A nanobody against a Streptomyces RidA family protein, read swap by swap

The chemical problem here is a mixed surface. The target, a RidA family protein from Streptomyces, offers a greasy, aromatic patch on a helix, and next to it loops and strands with exposed backbone polar groups, acidic side chains and arginines. A binder has to bury the first without leaving the second unsatisfied. The structures are models, and the effects were judged by computation on the interface, not by experiment.

Target sequence: MSAVRRVSTGAPWEELFGYSRAVELPGGLVLVSGCTSVIDGEIADGTPYEQAVNSFNVAIAALKELGLDASHVVRTRMYLTHARDVDEVGRAHKELFDEVRPVASMIIVSGFVDPRLVVEVEVEAHRGDSV
Starting nanobody sequence: QVQLQESGGGLVQAGGSLRLSCAASGRIYSNMLIGWFRQAPGTEREFVAAILLSSGSTYYADSVKGRFTISIDKAKNTVYLQMNSLKPEDTAVYYCAAIIPSFSANDLRYWGQGTQVTVSS

Co-folded model of the target and the binder:
């Protein structure tokens, strides 16, 4: 019986609020929690493009802890606070995923936990290297 | 956004007590957790206690349950850590921290400067 594999940040808030950085389900589906442009607990300031790149890199790092990478990504979701940022965030997505071509959504939201954050992303991946 | 200032650290003999204070200012949210972490030399920062501002719910590491009490004075936006029955193992720099629970893979945290607590045997 395959067990669910979990990736943790080590933060006590995960146990306190009952969440994981990433999970891999039996059958190879991998889900990654929302990621923002926060590095070592601090906002990495930048343009919407730079925040999107940083956010996706956090998500990809979580996949790498499970032995996967960006080539396994099958779905992305991008949450933005401003519609004017669509082109910058779309450019970051194309540069990262142009060969992989995941299904994708871009959604305008009212905000995140800190107003300096203008992008949050989620990814779903699949361990699809069995023949 | 939120600024945190710790005070109340010092030297105390084993079995003694200290009270740490963390004054919060700036942008404070009702869903914010404010609490304490500690770090001894050569170790990772470890959780001590936290209080949820909206409900007053408290959370404690197992190592301090029954000895430490966290509380808040909402009028002063100040969180207190009452530390009783102190042991040499409690020696550390104590950091006040604030977090907004975002259920994110990379949580945003706000830190104070830290205050030294030294417990002599």
């Amino acid at each position: 019986m395959s067990a669910v594999r979990r990736v943790s940040t080590g933060a006590p808030w995960e146990e306190l609020f009952g969440y994981s950085r990433a999970v891999e389900l039996p059958g190879g589906l991998v889900l990654v929690s929302g990621c923002t442009s926060v590095i070592d607990g601090e906002i990495a300031d930048g343009t919407p493009y730079e925040q999107a790149v940083n956010s996706f890199n956090v998500a990809i790092a979580a996949l790498k802890e499970l032995g996967l990478d960006a080539s396994h990504v099958v779905r992305t979701r991008m949450y933005l606070t401003h519609a004017r940022d669509v082109d910058e965030v779309g450019r970051a997505h194309k540069e990262l995923f142009d060969e992989v071509r995941p299904v994708a959504s871009m959604i305008i939201v009212s905000g995140f936990v800190d107003p300096r954050l203008v992008v949050e992303v989620e990814v779903e991946a699949h361990r699809g290297d069995s023949v | 956004q939120v600024q945190l200032q710790e005070s109340g650290g010092g030297l105390v003999q084993a079995g003694g007590s200290l009270r740490l204070s963390c004054a919060a200012s700036g942008r404070i949210y009702s869903n914010m957790l404010i609490g304490w972490f500690r770090q001894a030399p050569g170790t990772e920062r470890e959780f001590v206690a936290a209080i949820l501002l909206s409900s007053g719910s408290t959370y404690y590491a197992d190592s301090v349950k029954g000895r430490f009490t966290i509380s808040i004075d909402k009028a002063k936006n100040t969180v207190y850590l009452q530390m009783n029955s102190l042991k040499p193992e409690d020696t550390a720099v104590y950091y006040c921290a604030a977090i907004i629970p975002s259920f994110s893979a990379n949580d945003l945290r706000y830190w104070g400067q830290g205050t030294q607590v030294t417990v002599s045997s």

In the starting model, the binder's Leu33, Phe37, Phe47, Tyr59, Ile99, Pro101 and Phe103 cover the target's Pro12, Trp13, Leu16, Phe17 and Tyr19. The rest of the binder's CDR3 runs along target loops around Gly34 to Ile43 and reaches Val113 and Asp114. Each candidate below is compared with the current lead, which at first is this starting design.

The first candidate combines L33H in CDR1 with N106L, R109V and Y110F in CDR3. Together they are predicted to be deleterious, so the current lead stays. Before the swaps, Leu33 packs against the target's Trp13 and Phe17, the Asn106 side chain hydrogen-bonds to the backbone of Thr36 and Val38, Arg109 pairs backbone to backbone with Gly41, and Tyr110 hydrogen-bonds to Asp114. Afterwards the model finds no placement it can trust. Leu106 may contribute by turning an oily side chain toward polar backbone, but the four effects can't be separated.

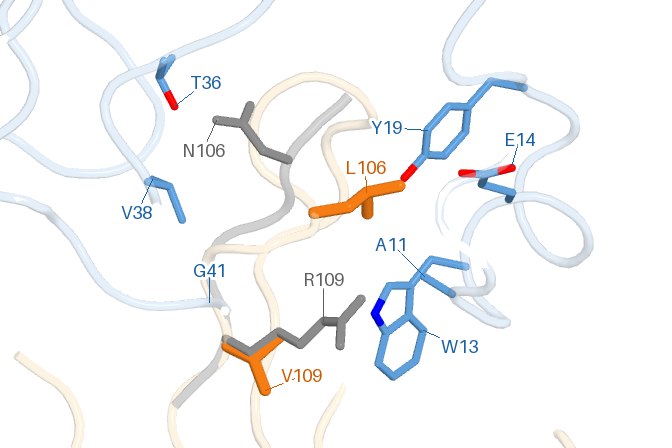
N106L and R109V laid onto the earlier design's pose, with old side chains gray, new ones orange and target residues such as Trp13, Val38 and Gly41 blue. In every panel, a dashed line is a polar contact in that particular model; the description keeps to bonds found in a majority of the models.

Next come four CDR3 swaps: P101V, F103Y, D107N and R109Y. The set is predicted to be beneficial and becomes the current lead. Pro101 touches only the target's Phe17, while Val101 also reaches Trp13 and Tyr19. Tyr103 keeps the packing of Phe103 on Phe17 and Tyr19. Asn107 keeps the hydrogen bond to Tyr19 but gives up packing on Trp13. Tyr109 keeps Arg109's backbone pairing with Gly41 and adds packing and a hydrogen bond to Trp13. The binder's Phe47 and Ala50 also close in on Trp13. Fuller nonpolar cover of that tryptophan is a plausible reason, though no single swap can claim the gain.

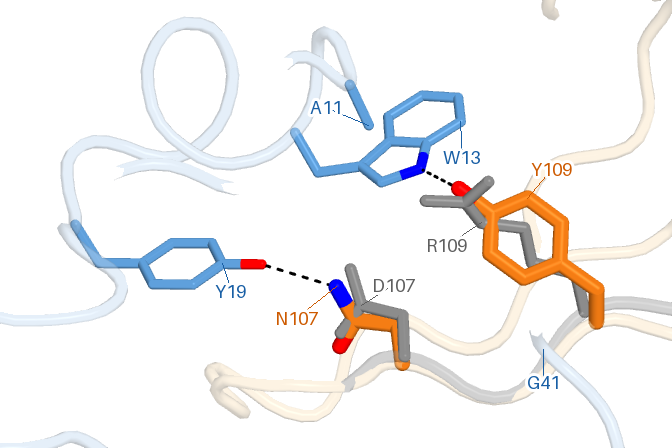
Close-up of D107N and R109Y near the target's Trp13, Tyr19 and Gly41.

The following candidate pairs N31H in CDR1 with S102D in CDR3. It is predicted to be neutral, and neither swap is kept. Residue 31 has no steady target contact as Asn or as His, and residue 102 packs on the target's Val113 either way. The binder's Ser104 loses a hydrogen bond to the backbone of Gly34. With the direct contacts at both positions unchanged, a flat result seems reasonable.

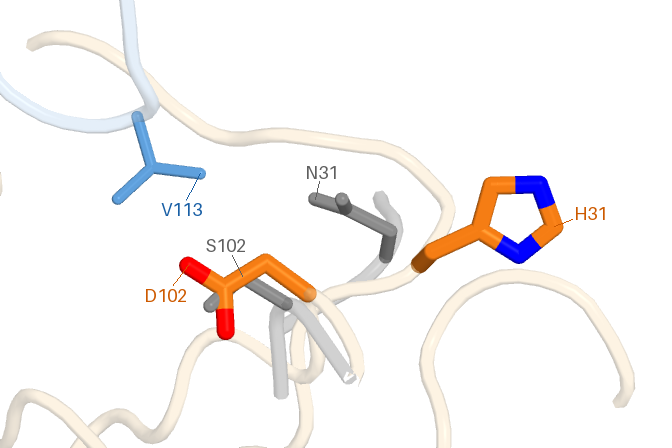
Close-up of S102D and N31H near the target's Val113.

Then I28T in CDR1 is tried with V101N, Y103F and Y109S in CDR3. This set is also predicted to be neutral, so the current lead is unchanged. Residue 28 has no steady contact before or after. Asn101 keeps Phe17 but loses Trp13 and Tyr19, Phe103 packs just as Tyr103 did, and Ser109 retains only the backbone pairing with Gly41. Phe47 and Ala50 also come away from Trp13, while the binder's Tyr29 gains a hydrogen bond to Asp114 and Phe37 gains packing on Pro12. The gains may offset the losses.

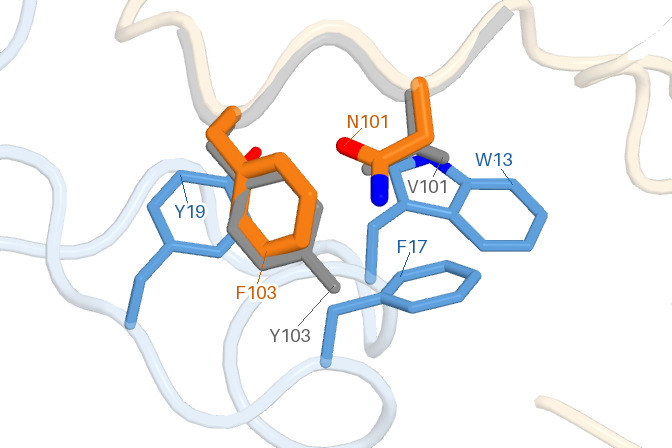
Close-up of Y103F and V101N near the target's Trp13, Phe17 and Tyr19.

S102D now appears alone. It is predicted to be neutral and is not carried forward. Like Ser102, Asp102 packs on the target's Val113, but its negative charge sits close to Glu120, and Ser104 again loses its bond to Gly34. An acid beside an acid offers no obvious attraction, which may be why the swap brings no gain.

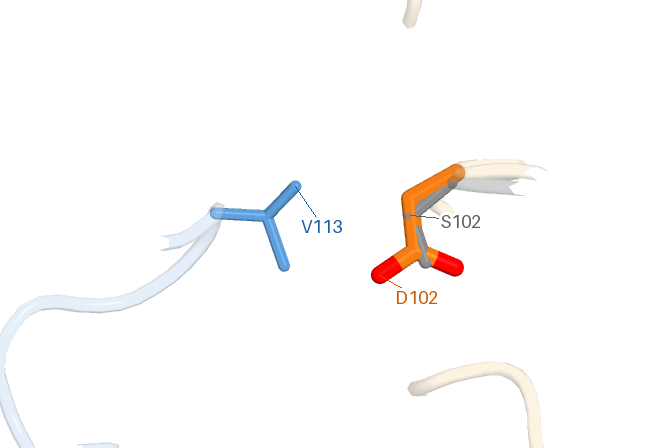
Close-up of S102D near the target's Val113.

L108I, further along CDR3, is the next single swap. It is predicted to be neutral, and Leu108 stays. Leu108 packs on the target's Val38, Glu42, Ile43 and Asp114; Ile108 keeps only Val38 and Ile43. Small contacts shift elsewhere in both directions. Isoleucine is as nonpolar as leucine and similar in size, so holding on to the two greasy neighbors may be enough.

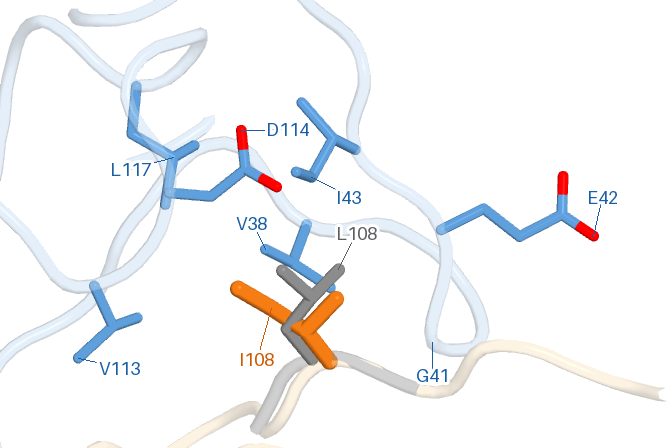
Close-up of L108I near the target's Val38, Glu42, Ile43 and Asp114.

In CDR2, L52R is tried by itself. It is predicted to be beneficial and joins the current lead. Leu52 has no steady target contact, and Arg52 only grazes Phe17. Around it, Phe47 gains packing on Leu16, Tyr59 on Phe17 and Ala105 on Arg21, while Ser104 loses its hydrogen bond to Gly34, Ala105 its packing on Ser33 and Asn106 its packing on Val58. These modest shifts don't clearly explain the improvement.

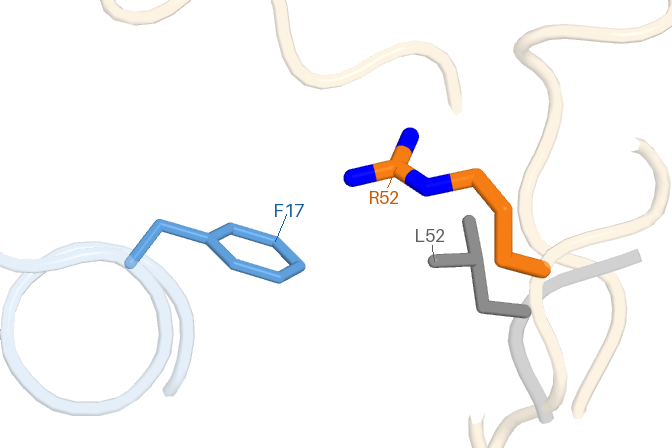
Close-up of L52R near the target's Phe17.

The next candidate carries A105L in CDR3. It is predicted to be deleterious, so Ala105 remains. Ala105 packs on the target's Arg21 and pairs backbone to backbone with Gly34. Leu105 keeps both, adds a hydrogen bond from its own backbone to Arg21, and packs on Cys35, Val58 and Ala62. On paper that is more contact, so the contacts don't account for the loss; the larger side chain may simply fit at a cost.

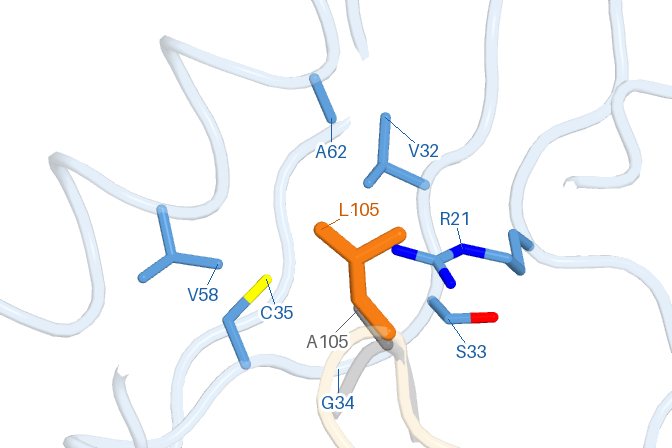
Close-up of A105L near the target's Arg21, Gly34, Cys35, Val58 and Ala62.

V101L changes one nonpolar CDR3 side chain for a longer one. It is predicted to be neutral, and Val101 is retained. Leu101 still packs on the target's Trp13 and Phe17 but loses Tyr19. Meanwhile Tyr29 gains contact with Asp114, and Tyr110 moves its hydrogen bond from Asp114 to Arg116. Both side chains suit a greasy patch, which fits the even result.

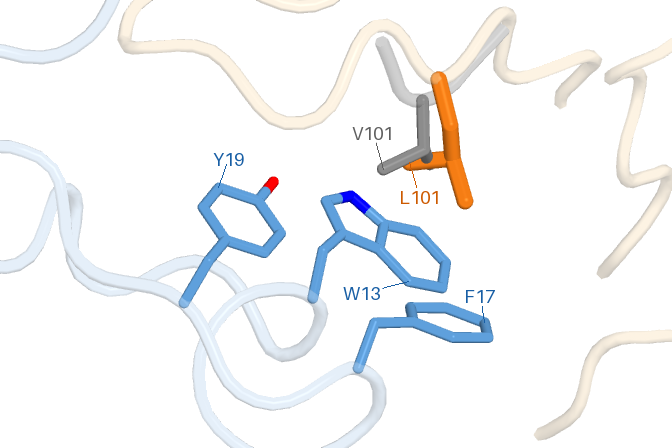
Close-up of V101L near the target's Trp13, Phe17 and Tyr19.

S102D returns, this time with S104G. The pair is predicted to be beneficial, and both swaps enter the current lead. Asp102 no longer packs on Val113 and lies near the like-charged Glu120. Ser104 makes only light contact with Tyr19, Ser33, Gly34 and Glu120; Gly104 is just as light, touching Arg21 instead of Glu120. Tyr109 loses its packing on Trp13. None of this explains the gain. Since S102D alone was neutral in an earlier lead, Gly104 or the combination is the likelier source, but S104G was never tested alone.

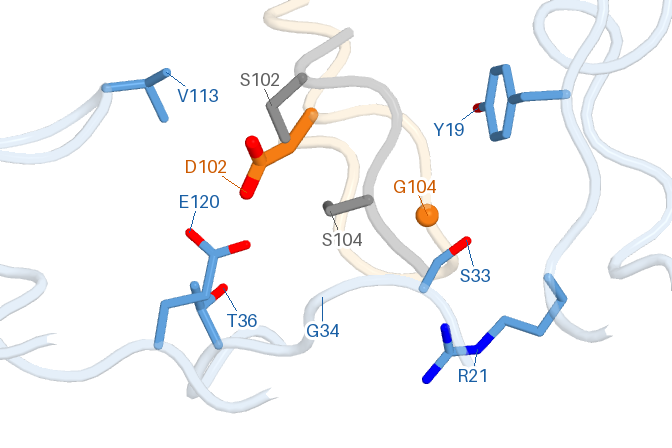
Close-up of S104G and S102D near the target's Tyr19, Arg21, Gly34, Val113 and Glu120.

The following candidate, R52L with N107D, restores the starting residues at both positions. It is predicted to be deleterious, so Arg52 and Asn107 stay. Leu52 packs on the target's Phe17 more firmly than Arg52 does, and Asp107 trades packing on Trp13 for a hydrogen bond to it. Tyr109 regains Trp13, but Phe37 and Ala50 lose it, and Phe47 loses Leu16. Thinner nonpolar cover around Trp13 may be the cost, with the two swaps' shares unresolved.

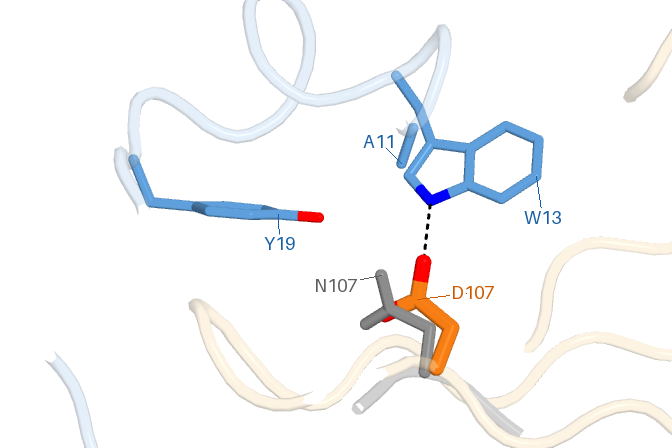
Close-up of N107D near the target's Ala11, Trp13 and Tyr19.

N106G strips a CDR3 side chain away. It is predicted to be neutral, and Asn106 is kept. The Asn106 side chain hydrogen-bonds to the backbone of Thr36 and Val38 and packs on Val38; Gly106 only brushes Val38. In exchange, the backbones of the binder's Tyr103 and Ala105 form new hydrogen bonds to Tyr19 and Thr36. Those may make up for what the side chain gave.

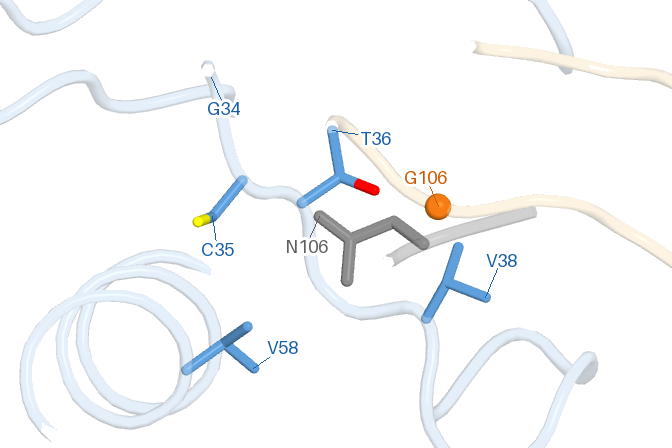
Close-up of N106G near the target's Gly34, Thr36, Val38 and Val58.

Back in CDR1, L33W is tried. It is predicted to be deleterious, and Leu33 remains. Leu33 packs on the target's Trp13 and Phe17. Trp33 holds Phe17 and picks up Leu16 but loses Trp13, while Asn107 also leaves Trp13 and Val101 leaves Tyr19. The bulk of tryptophan probably disturbs the packing around it.

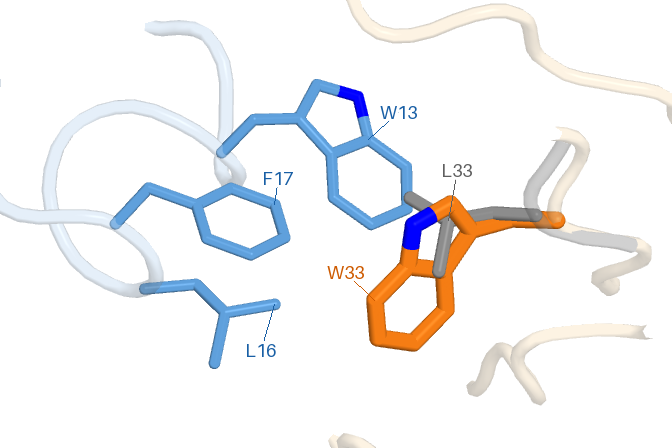
Close-up of L33W near the target's Trp13, Leu16 and Phe17.

Then A105L is combined with L108E. The pair is predicted to be strongly deleterious and is dropped. In the current lead, Ala105 lightly touches Arg21, and Leu108 packs on Val38, Glu42, Ile43 and Asp114. With both swaps, the model has no trustworthy placement for the binder. Glu108 would bring negative charge toward the target's Glu42 and Asp114, a likely source of repulsion, but A105L was already unfavorable alone, so the blame can't be divided.

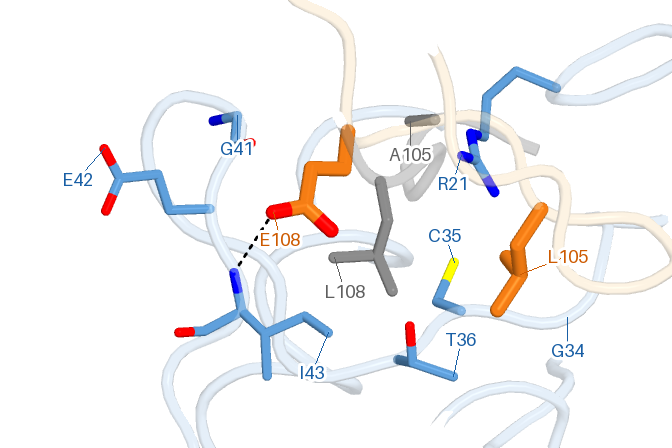
Close-up of L108E and A105L near the target's Arg21, Gly34, Glu42 and Ile43.

Y109H replaces one CDR3 ring with another. It is predicted to be strongly deleterious, and Tyr109 stays. His109 still hydrogen-bonds to the target's Trp13, keeps the backbone pairing with Gly41 and even packs on Trp13. The only listed loss is Ala50's packing on Trp13. The contacts don't explain so large a drop.

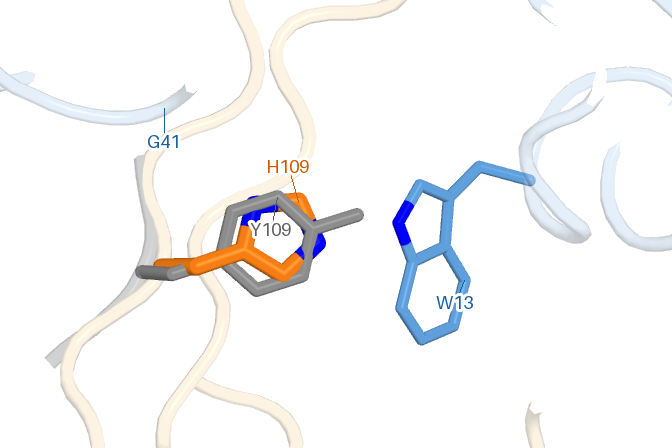
Close-up of Y109H near the target's Trp13 and Gly41.

N31H is now tested alone in CDR1. It is predicted to be beneficial and is carried forward. Asn31 only skims the target's Val113, whereas the His31 side chain hydrogen-bonds to that residue's backbone. This new polar contact is a plausible reason; in the earlier pairing with S102D, His31 made no steady contact and nothing was gained.

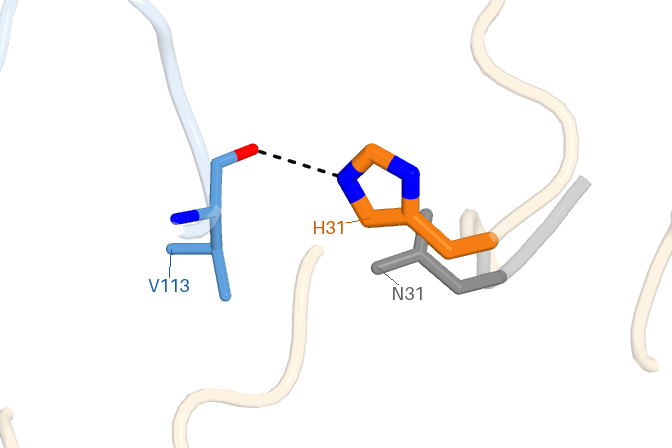
Close-up of N31H near the target's Val113.

This last candidate is the overall best. It carries N31H, L52R, P101V, S102D, F103Y, S104G, D107N and R109Y, and together they are predicted to be strongly beneficial relative to the starting design.

Final nanobody sequence: QVQLQESGGGLVQAGGSLRLSCAASGRIYSHMLIGWFRQAPGTEREFVAAIRLSSGSTYYADSVKGRFTISIDKAKNTVYLQMNSLKPEDTAVYYCAAIIVDYGANNLYYWGQGTQVTVSS

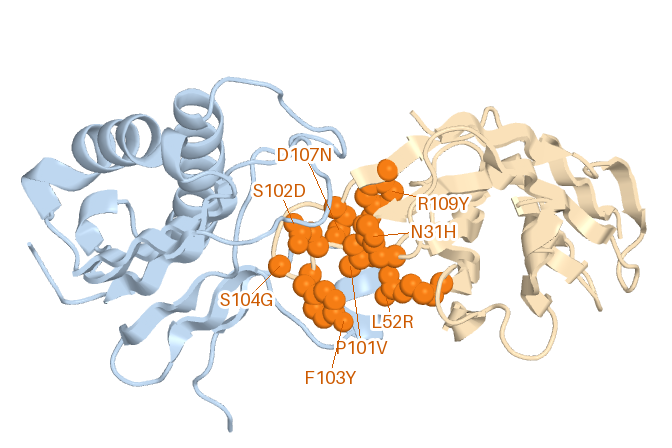
The whole final complex, with the target pale blue, the binder pale orange and the side chains that differ from the start shown as orange spheres.

What does this target want from a binder? The predictions favor a nonpolar cradle for Trp13 and Phe17, built from the binder's Leu33, Phe37, Phe47, Ala50, Tyr59, Ile99 and Val101. Position 33 favors leucine over tryptophan. Position 101 takes valine or leucine equally well, and position 103 an aromatic ring, Tyr or Phe. Position 105 favors small alanine over leucine. Position 108 favors a nonpolar Leu or Ile; an acid there looks risky near Glu42 and Asp114, though it was tried only alongside A105L. At position 109, keep tyrosine and avoid histidine; serine was tolerated within a group. Asn106 can reach backbone groups, yet glycine does as well. His31 is favored for its bond to Val113. Arg52 and the Asp102 and Gly104 pair are also favored, for reasons the contacts leave open.